# A minibinder for an AsnC/Lrp ligand-binding domain

The target was a transcription regulator AsnC/Lrp ligand binding domain-containing protein from the Cyanobacteriota/Melainabacteria group, possibly a single domain of it.

Target sequence: MPTSAYILIECVPGKSSELVNFIKEIAEVKTTHQVTGPYDIIIFVEAEDLRKIGENVLKKIQSTGFVSRTLTCVTVDRD

Starting minibinder: SIEKVIEMVEQVKEVFKDYDVTTKVDFEDRVLWVIVRPKDNPEKETIFRIPLPGLGELAIKILDEYLNQ

Predicted complex (target, then binder):
């Protein structure tokens, strides 16, 4: 059963649009929204497990140098 | 299940093995916080919020004790 999450991303000032463009190329990212508030970007992701979210999404976006902090809200299973 | 939550924590620790990883159970909100800090830039933290629905108070206490070993 796949793992999904909403990830809230705080971006380094002035780099939000560049980071959004990078994020849109990531297969696990299903939606991307640039927002106002304490975070700059909210994404919804799906992957095989949390390891894949960490490897293919979190580490990948962090490698840009444009990310400050992230909060990954793992979704509740439907039971 | 407690086993699935433990598996998720282990996956985070594996992905971020070179980072400082701490866990904190919020018993009131029934949430597990996993906080990942790079050693060279700890202000650039990566936080996971893992909900614990369906786990009773005893299971959550066991999880907390296991994670704090």
């Amino acid at each position: 059963m796949p793992t999904s999450a909403y990830i809230l991303i705080e971006c380094v000032p002035g780099k939000s649009s560049e980071l959004v463009n990078f994020i849109k190329e990531i297969a696990e990212v299903k939606t991307t929204h640039q927002v106002t508030g304490p975070y700059d970007i909210i994404i919804f992701v799906e992957a095989e497990d949390l390891r894949k979210i960490g490897e293919n999404v979190l580490k990948k976006i962090q490698s840009t140098g444009f990310v400050s902090r992230t909060l990954t809200c793992v979704t509740v299973d439907r039971d | 299940s407690i086993e699935k939550v433990i598996e998720m924590v282990e996956q985070v620790k594996e992905v971020f093995k070179d980072y400082d990883v701490t866990t904190k159970v919020d018993f009131e909100d029934r949430v597990l916080w996993v906080i990942v800090r790079p050693k060279d830039n700890p202000e650039k933290e990566t936080i996971f919020r893992i909900p614990l629905p369906g786990l009773g108070e005893l299971a959550i206490k066991i999880l907390d004790e296991y994670l704090n070993q």

All structures and effects on binding described here were computed rather than measured.

## 1. K4R+I47T

This candidate left predicted binding essentially unchanged, and the starting design remained the running best. In the binder's first helix, R4 formed a salt bridge with target D77, where lysine had made no lasting contact. In its third strand, T47 kept isoleucine's backbone hydrogen bonds to target T70 and T72 and its contact with L71. A smaller, polar side chain appeared acceptable there.

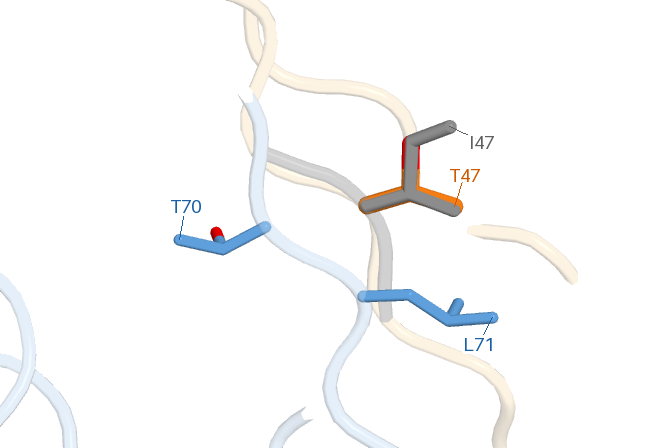
I47T near target T70 and L71, with the old side chain gray, the new one orange and target residues blue. In every panel, a dashed line is a polar contact in that particular model; a bond that most other predictions lack is treated as absent in the text.

## 2. V15I+E43V

The pair was predicted to weaken binding greatly. The larger helix residue I15 still met target R51, G54 and K59 but lost E55, while binder F16 lost target L58. Loop position 43 went from grazing target R69 to grazing S68. Crowding at position 15 was possible, but these modest shifts did not explain so large a drop.

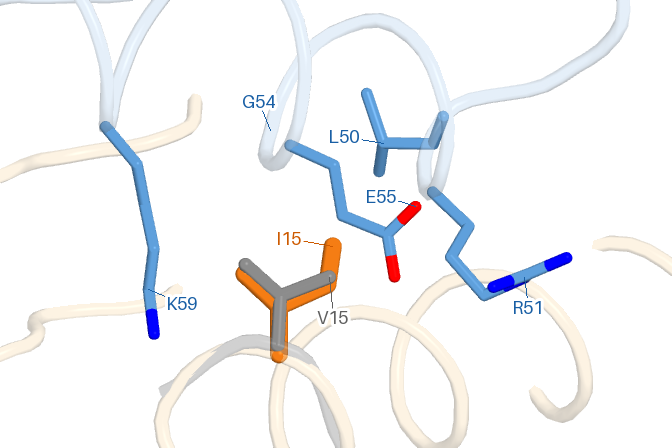
V15I with target L50, R51, G54, E55 and K59.

## 3. M8I+K44W+F48A

This candidate fell far behind in the prediction, with no reliable bound structure. Binder M8 had touched target L50, loop residue K44 had rested against S68, and strand residue F48 had contacted L50, L58 and T72. Removing a ring from that largely hydrophobic patch was a plausible cause, though the other replacements could have contributed.

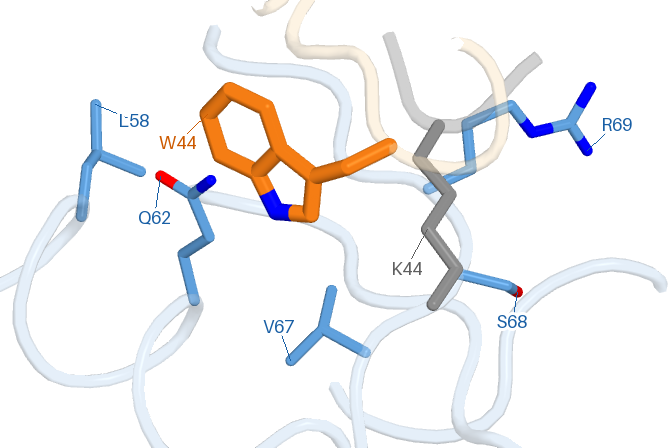
K44W with target L58, Q62, V67, S68 and R69.

## 4. V15K+P53V

By the model, this candidate was much less likely to bind, and its placement was uncertain. Lysine put a long, positive side chain where valine had sat against target R51 and K59, inviting repulsion. The other replacement removed a rigid loop proline that had touched target V76.

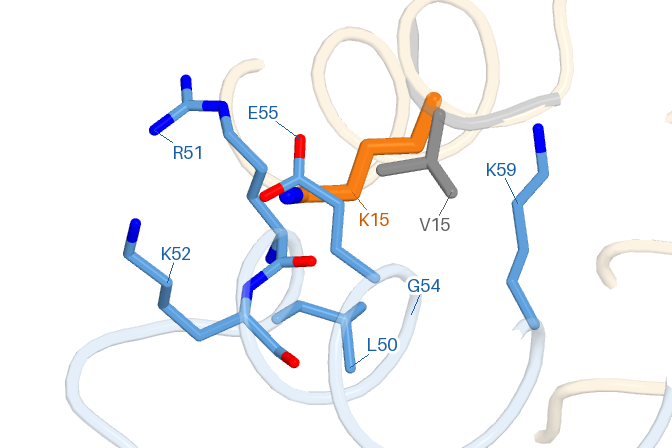
V15K laid onto the earlier design's pose, with target L50, R51, K52, G54, E55 and K59.

## 5. E14R+Y19F

Predicted binding weakened with these replacements. Binder E14 had formed a salt bridge from the first helix to target R51, which arginine only brushed. In the following loop, F19 lost tyrosine's faint contacts with target K59 and Q62. Trading an attractive charge pair for like charges seemed the likelier cause.

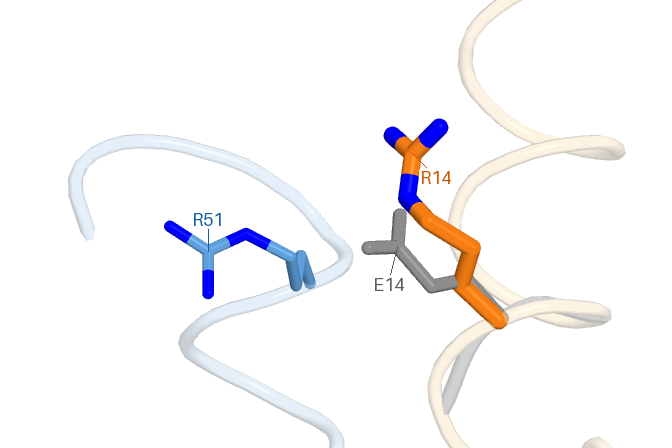
E14R beside target R51.

## 6. M8Q+F16Y+T46S

This candidate came out ahead in the prediction and became the running best. Q8 kept methionine's contact with target L50. Loop residue Y16 gave up L58, retained K59 and gained contact with Q62, including a hydrogen bond that phenylalanine's side chain could not offer. Strand residue S46 kept threonine's hydrogen bond to Q62 and added one to T70.

Elsewhere, binder R49 gained target L71 and binder I50 gained target L50, while V15 lost E55. The added hydrogen bonds and closer strand packing may have helped, but no single replacement could be credited.

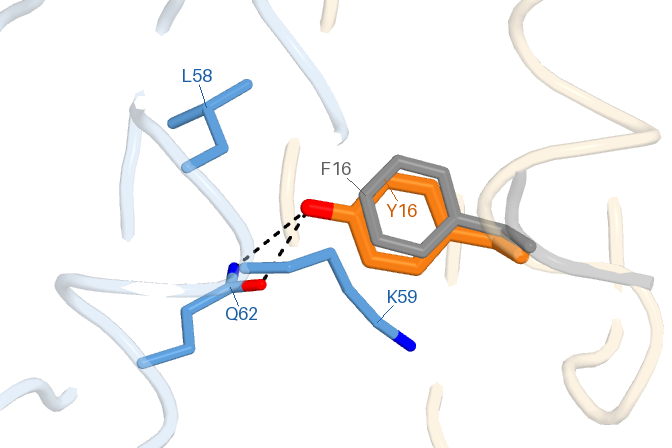
F16Y with target L58, K59 and Q62.

## 7. I2M+Y19D

The pair was predicted to strengthen binding and was carried forward in the running best. Helix position 2 had no lasting target contact before or after. D19 lost tyrosine's light touch on target K59, and binder S46 lost its hydrogen bond to T70. The contacts did not explain the gain, although a negative charge near K59 might have helped at a distance.

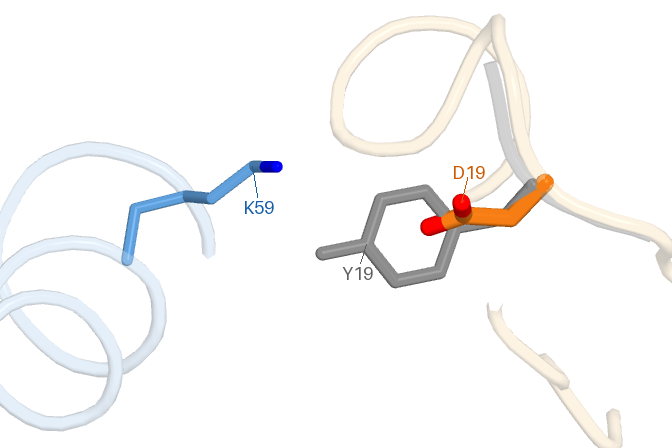
Y19D near target K59.

## 8. Q11P+E14V+E45Q

The prediction put this candidate far behind and gave no dependable complex. Binder Q11 had lain against target D49 and R51 and hydrogen-bonded to the backbone of L50 and R51. Proline could not reproduce those bonds and probably disturbed the helix, while V14 removed the charge that paired with R51. Loop residue E45 had bonded to target T70 through its backbone, which glutamine could in principle still do.

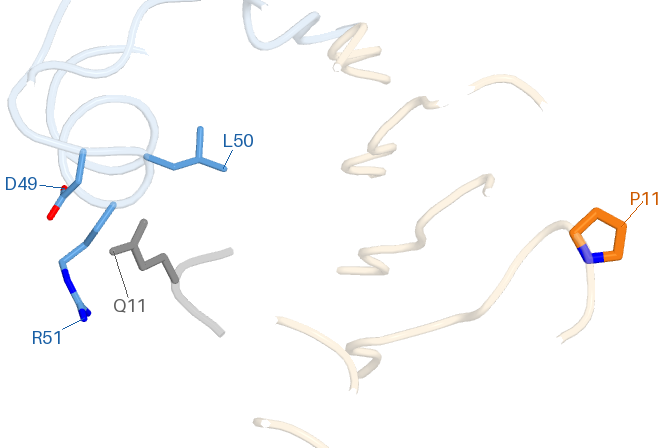
Q11P laid onto the earlier design's pose, with target D49, L50 and R51.

## 9. K4R+N68Q

Predicted binding held about level, so neither replacement was kept. In the running best, K4 already formed a salt bridge with target D77, and arginine simply preserved it. Position 68, in the binder's second helix, had no persistent target contact with either amide.

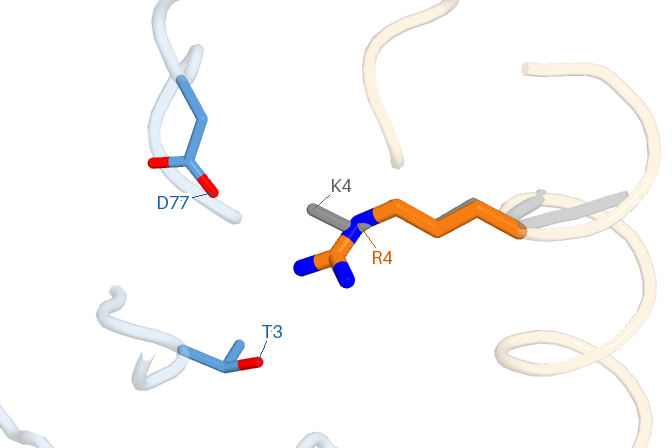
K4R with target T3 and D77.

## 10. E45D+F48R

The model made this candidate far less likely to bind and could not place it reliably. D45 shortened a residue whose contact with target T70 had been through the backbone. R48 brought a charge to the site where phenylalanine had met target L50, L58 and T72, probably the costlier change given those leucines.

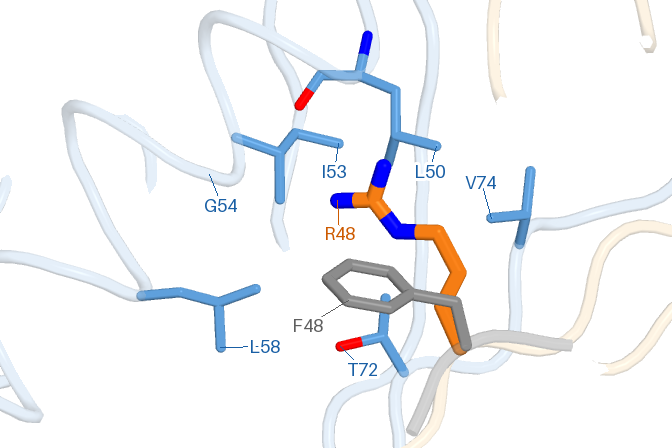
F48R laid onto the earlier design's pose, with target L50, I53, G54, L58, T72 and V74.

## 11. F48R+P51K

A large loss of binding was predicted, again without a trustworthy bound structure. Besides the charge at position 48, lysine replaced the strand proline that had rested against target V74 and V76. Both nonpolar surfaces seemed poor partners for charged groups. The repeated loss cast suspicion on F48R without isolating it.

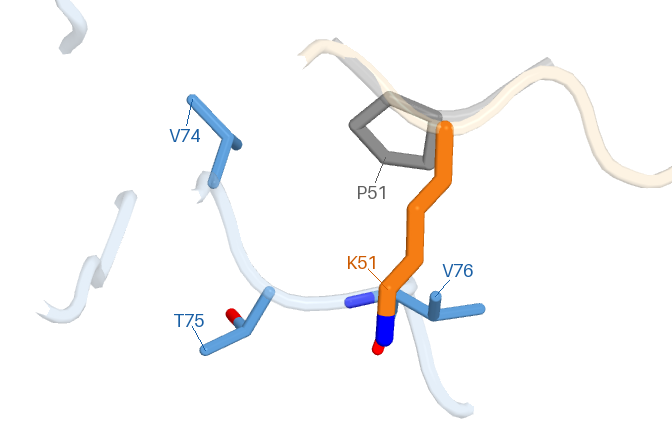
P51K laid onto the earlier design's pose, with target V74, T75 and V76.

## 12. V15M+P53W

This candidate came out far behind in the prediction. M15 kept target R51 and G54 but exchanged packing against K59 for a backbone hydrogen bond. W53 retained target V76 and reached R78. Meanwhile, binder Q11 lost its contact with D49 and its bond to the L50 backbone, and binder V12 lost L50. The added bulk may have pushed the first helix out of position.

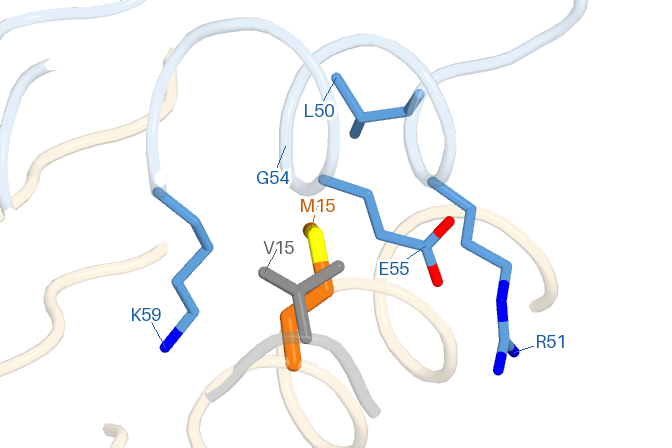
V15M with target L50, R51, G54, E55 and K59.

## 13. R49F+P53D

Predicted binding was about the same, and the running best stood. Like arginine, strand residue F49 touched target L71 and C73 and made backbone hydrogen bonds with T72 and V74. D53 still met V76, and binder S46 regained its bond to T70. Neither the charge at position 49 nor the proline at 53 appeared essential.

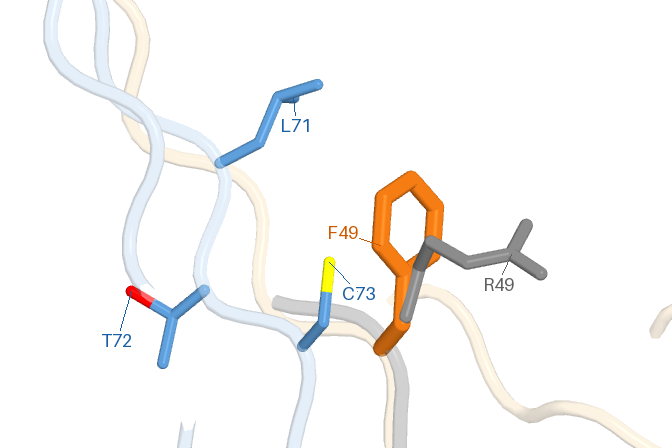
R49F with target L71, T72 and C73.

## 14. M2I+Y16F

These reversions made no clear difference to predicted binding and were not kept. Position 2 again had no lasting target contact. F16 kept target K59 and traded Q62 for L58, while binder V15 regained E55. Either ring seemed to serve, suggesting that the earlier gains did not depend on M2 or the Y16 hydroxyl.

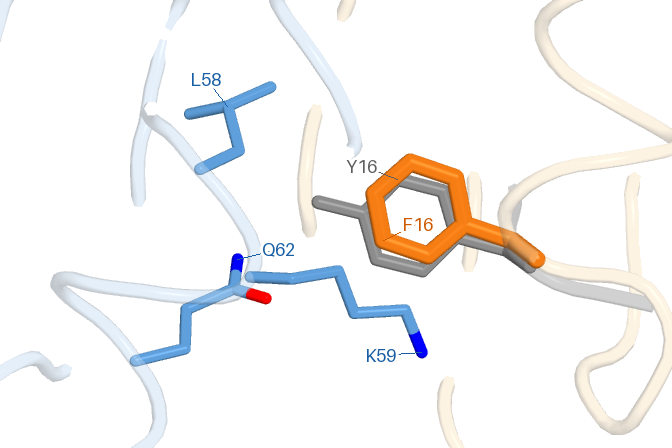
Y16F with target L58, K59 and Q62.

## 15. I47V+F48Y+P53D

This candidate drew level in the prediction, leaving the running best in place. V47 preserved the backbone bonds to target T70 and T72 and the contact with L71. Y48 met L50, L58 and T72 as phenylalanine had, so the patch apparently tolerated a hydroxyl on the ring. D53 kept V76, and binder S46 again bonded to T70.

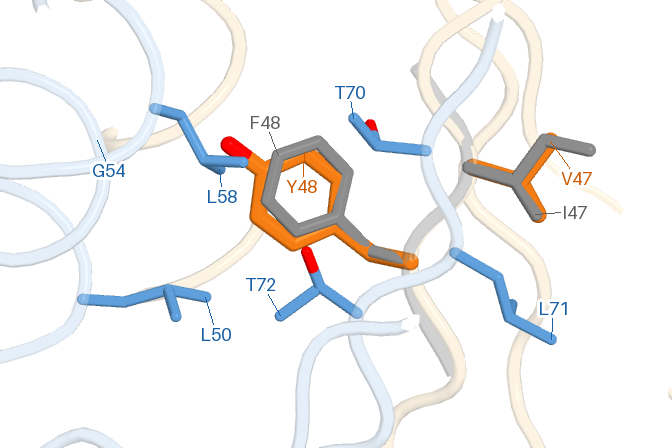
F48Y and I47V with target L50, G54, L58, T70, L71 and T72.

## 16. Q11P+F48V+P51H

Binding was predicted to weaken sharply, and no reliable complex emerged. Proline removed Q11's capacity to hydrogen-bond to target L50 and R51. V48 was hydrophobic but perhaps too short to span L50, L58 and T72, and H51 put a larger, polar ring where proline had met V74 and V76. Any of these could have contributed.

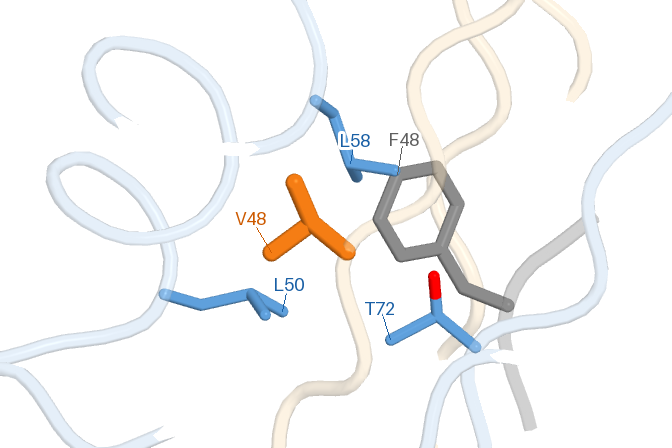
F48V laid onto the earlier design's pose, with target L50, L58 and T72.

## 17. V15S+E45K

By the model, this candidate was less likely to bind. S15 kept target G54 but replaced valine's packing against R51 and K59 with hydrogen bonds involving backbone atoms. Binder Q11 gained packing against L50 but lost its bond to R51. K45 kept the backbone bond to target T70 while reversing the charge. The new polar contacts may not have repaid the loss of valine's fit.

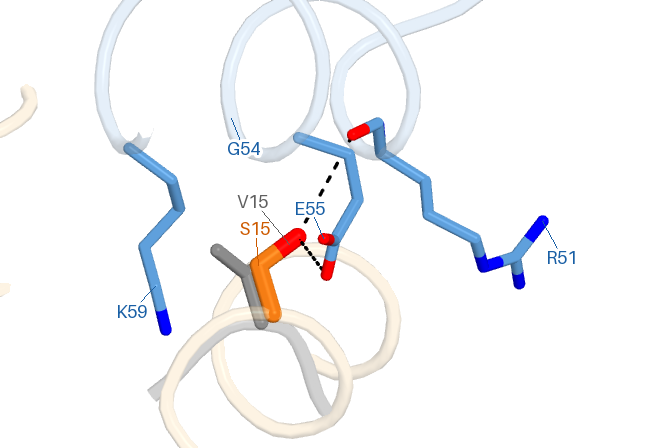
V15S with target R51, G54, E55 and K59.

## 18. I47L+P51L

The pair came out behind in the prediction. L47 preserved isoleucine's backbone hydrogen bonds to target T70 and T72 and its contact with L71. L51 kept target V76 but lost V74. Binder R49 lost target C73, while binder W33 and I50 gained target L71 and V74, respectively. Poorer fit at position 51 was one possible explanation, and leucine's weaker strand preference at 47 was another.

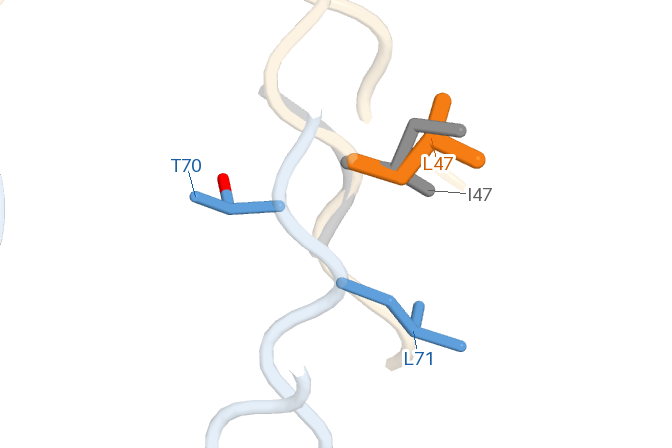
I47L with target T70 and L71.

## 19. K13R+K44R

These replacements had no clear effect on predicted binding and were not kept. Helix position 13 made no lasting target contact with either residue, and R44 rested against target S68 as lysine had. Both preserved the positive charge and added no interaction.

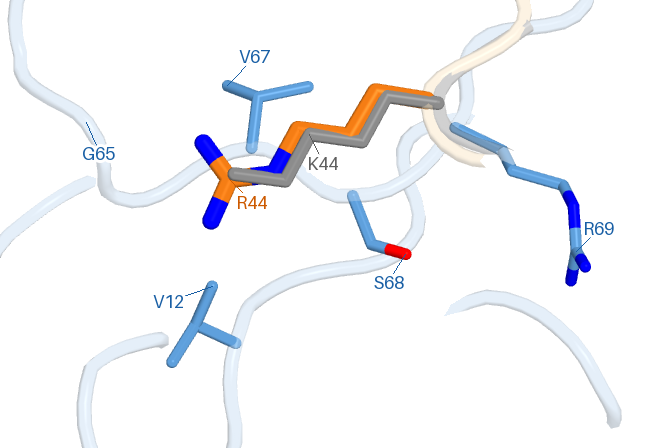
K44R with target V12, G65, V67, S68 and R69.

## What the predictions favored

The best design was candidate 7, carrying I2M+M8Q+F16Y+Y19D+T46S. It was predicted to bind more strongly than the starting design, with a confidently modelled interface.

Final sequence: SMEKVIEQVEQVKEVYKDDDVTTKVDFEDRVLWVIVRPKDNPEKESIFRIPLPGLGELAIKILDEYLNQ

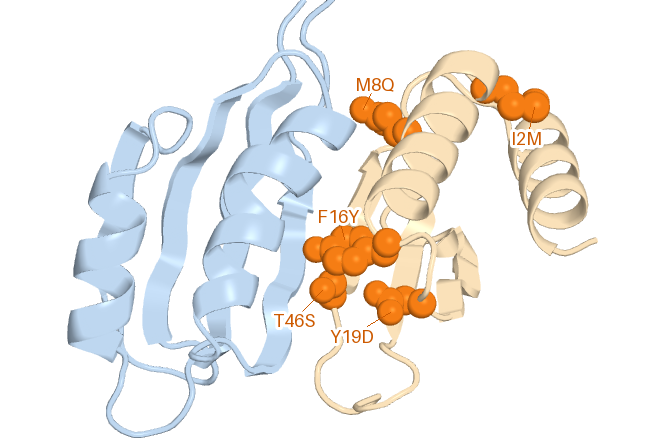
The final complex, with the target pale blue, the binder pale orange and side chains that differ from the start as orange spheres.

The predictions favored a binder strand paired with the target's T70–V74 stretch through the backbones of positions 45, 47 and 49. Side chains there had some latitude: isoleucine, valine or threonine served at 47, and arginine or phenylalanine at 49. The preferred partner for target L50, L58 and T72 was an aromatic ring at binder position 48, with proline at 51 against target V74 and V76.

Along the binder's first helix, the model favored Q11 bonding to the backbone of target L50 and R51, an acidic residue at 14 opposite R51, and a compact valine at 15 against G54. Binder Q8 and V12 also covered L50, and lysine or arginine at 4 could pair with target D77. Either phenylalanine or tyrosine suited position 16 beside target K59. S46, bonded to target Q62, and D19 were worth retaining, though their separate contributions were unknown.

The replacements to avoid, by these predictions, were small or charged residues at 48, proline at 11, loss of the acid at 14, and departures from V15 or P51. Each was tested only alongside other changes, so these remained inferences from recurring patterns.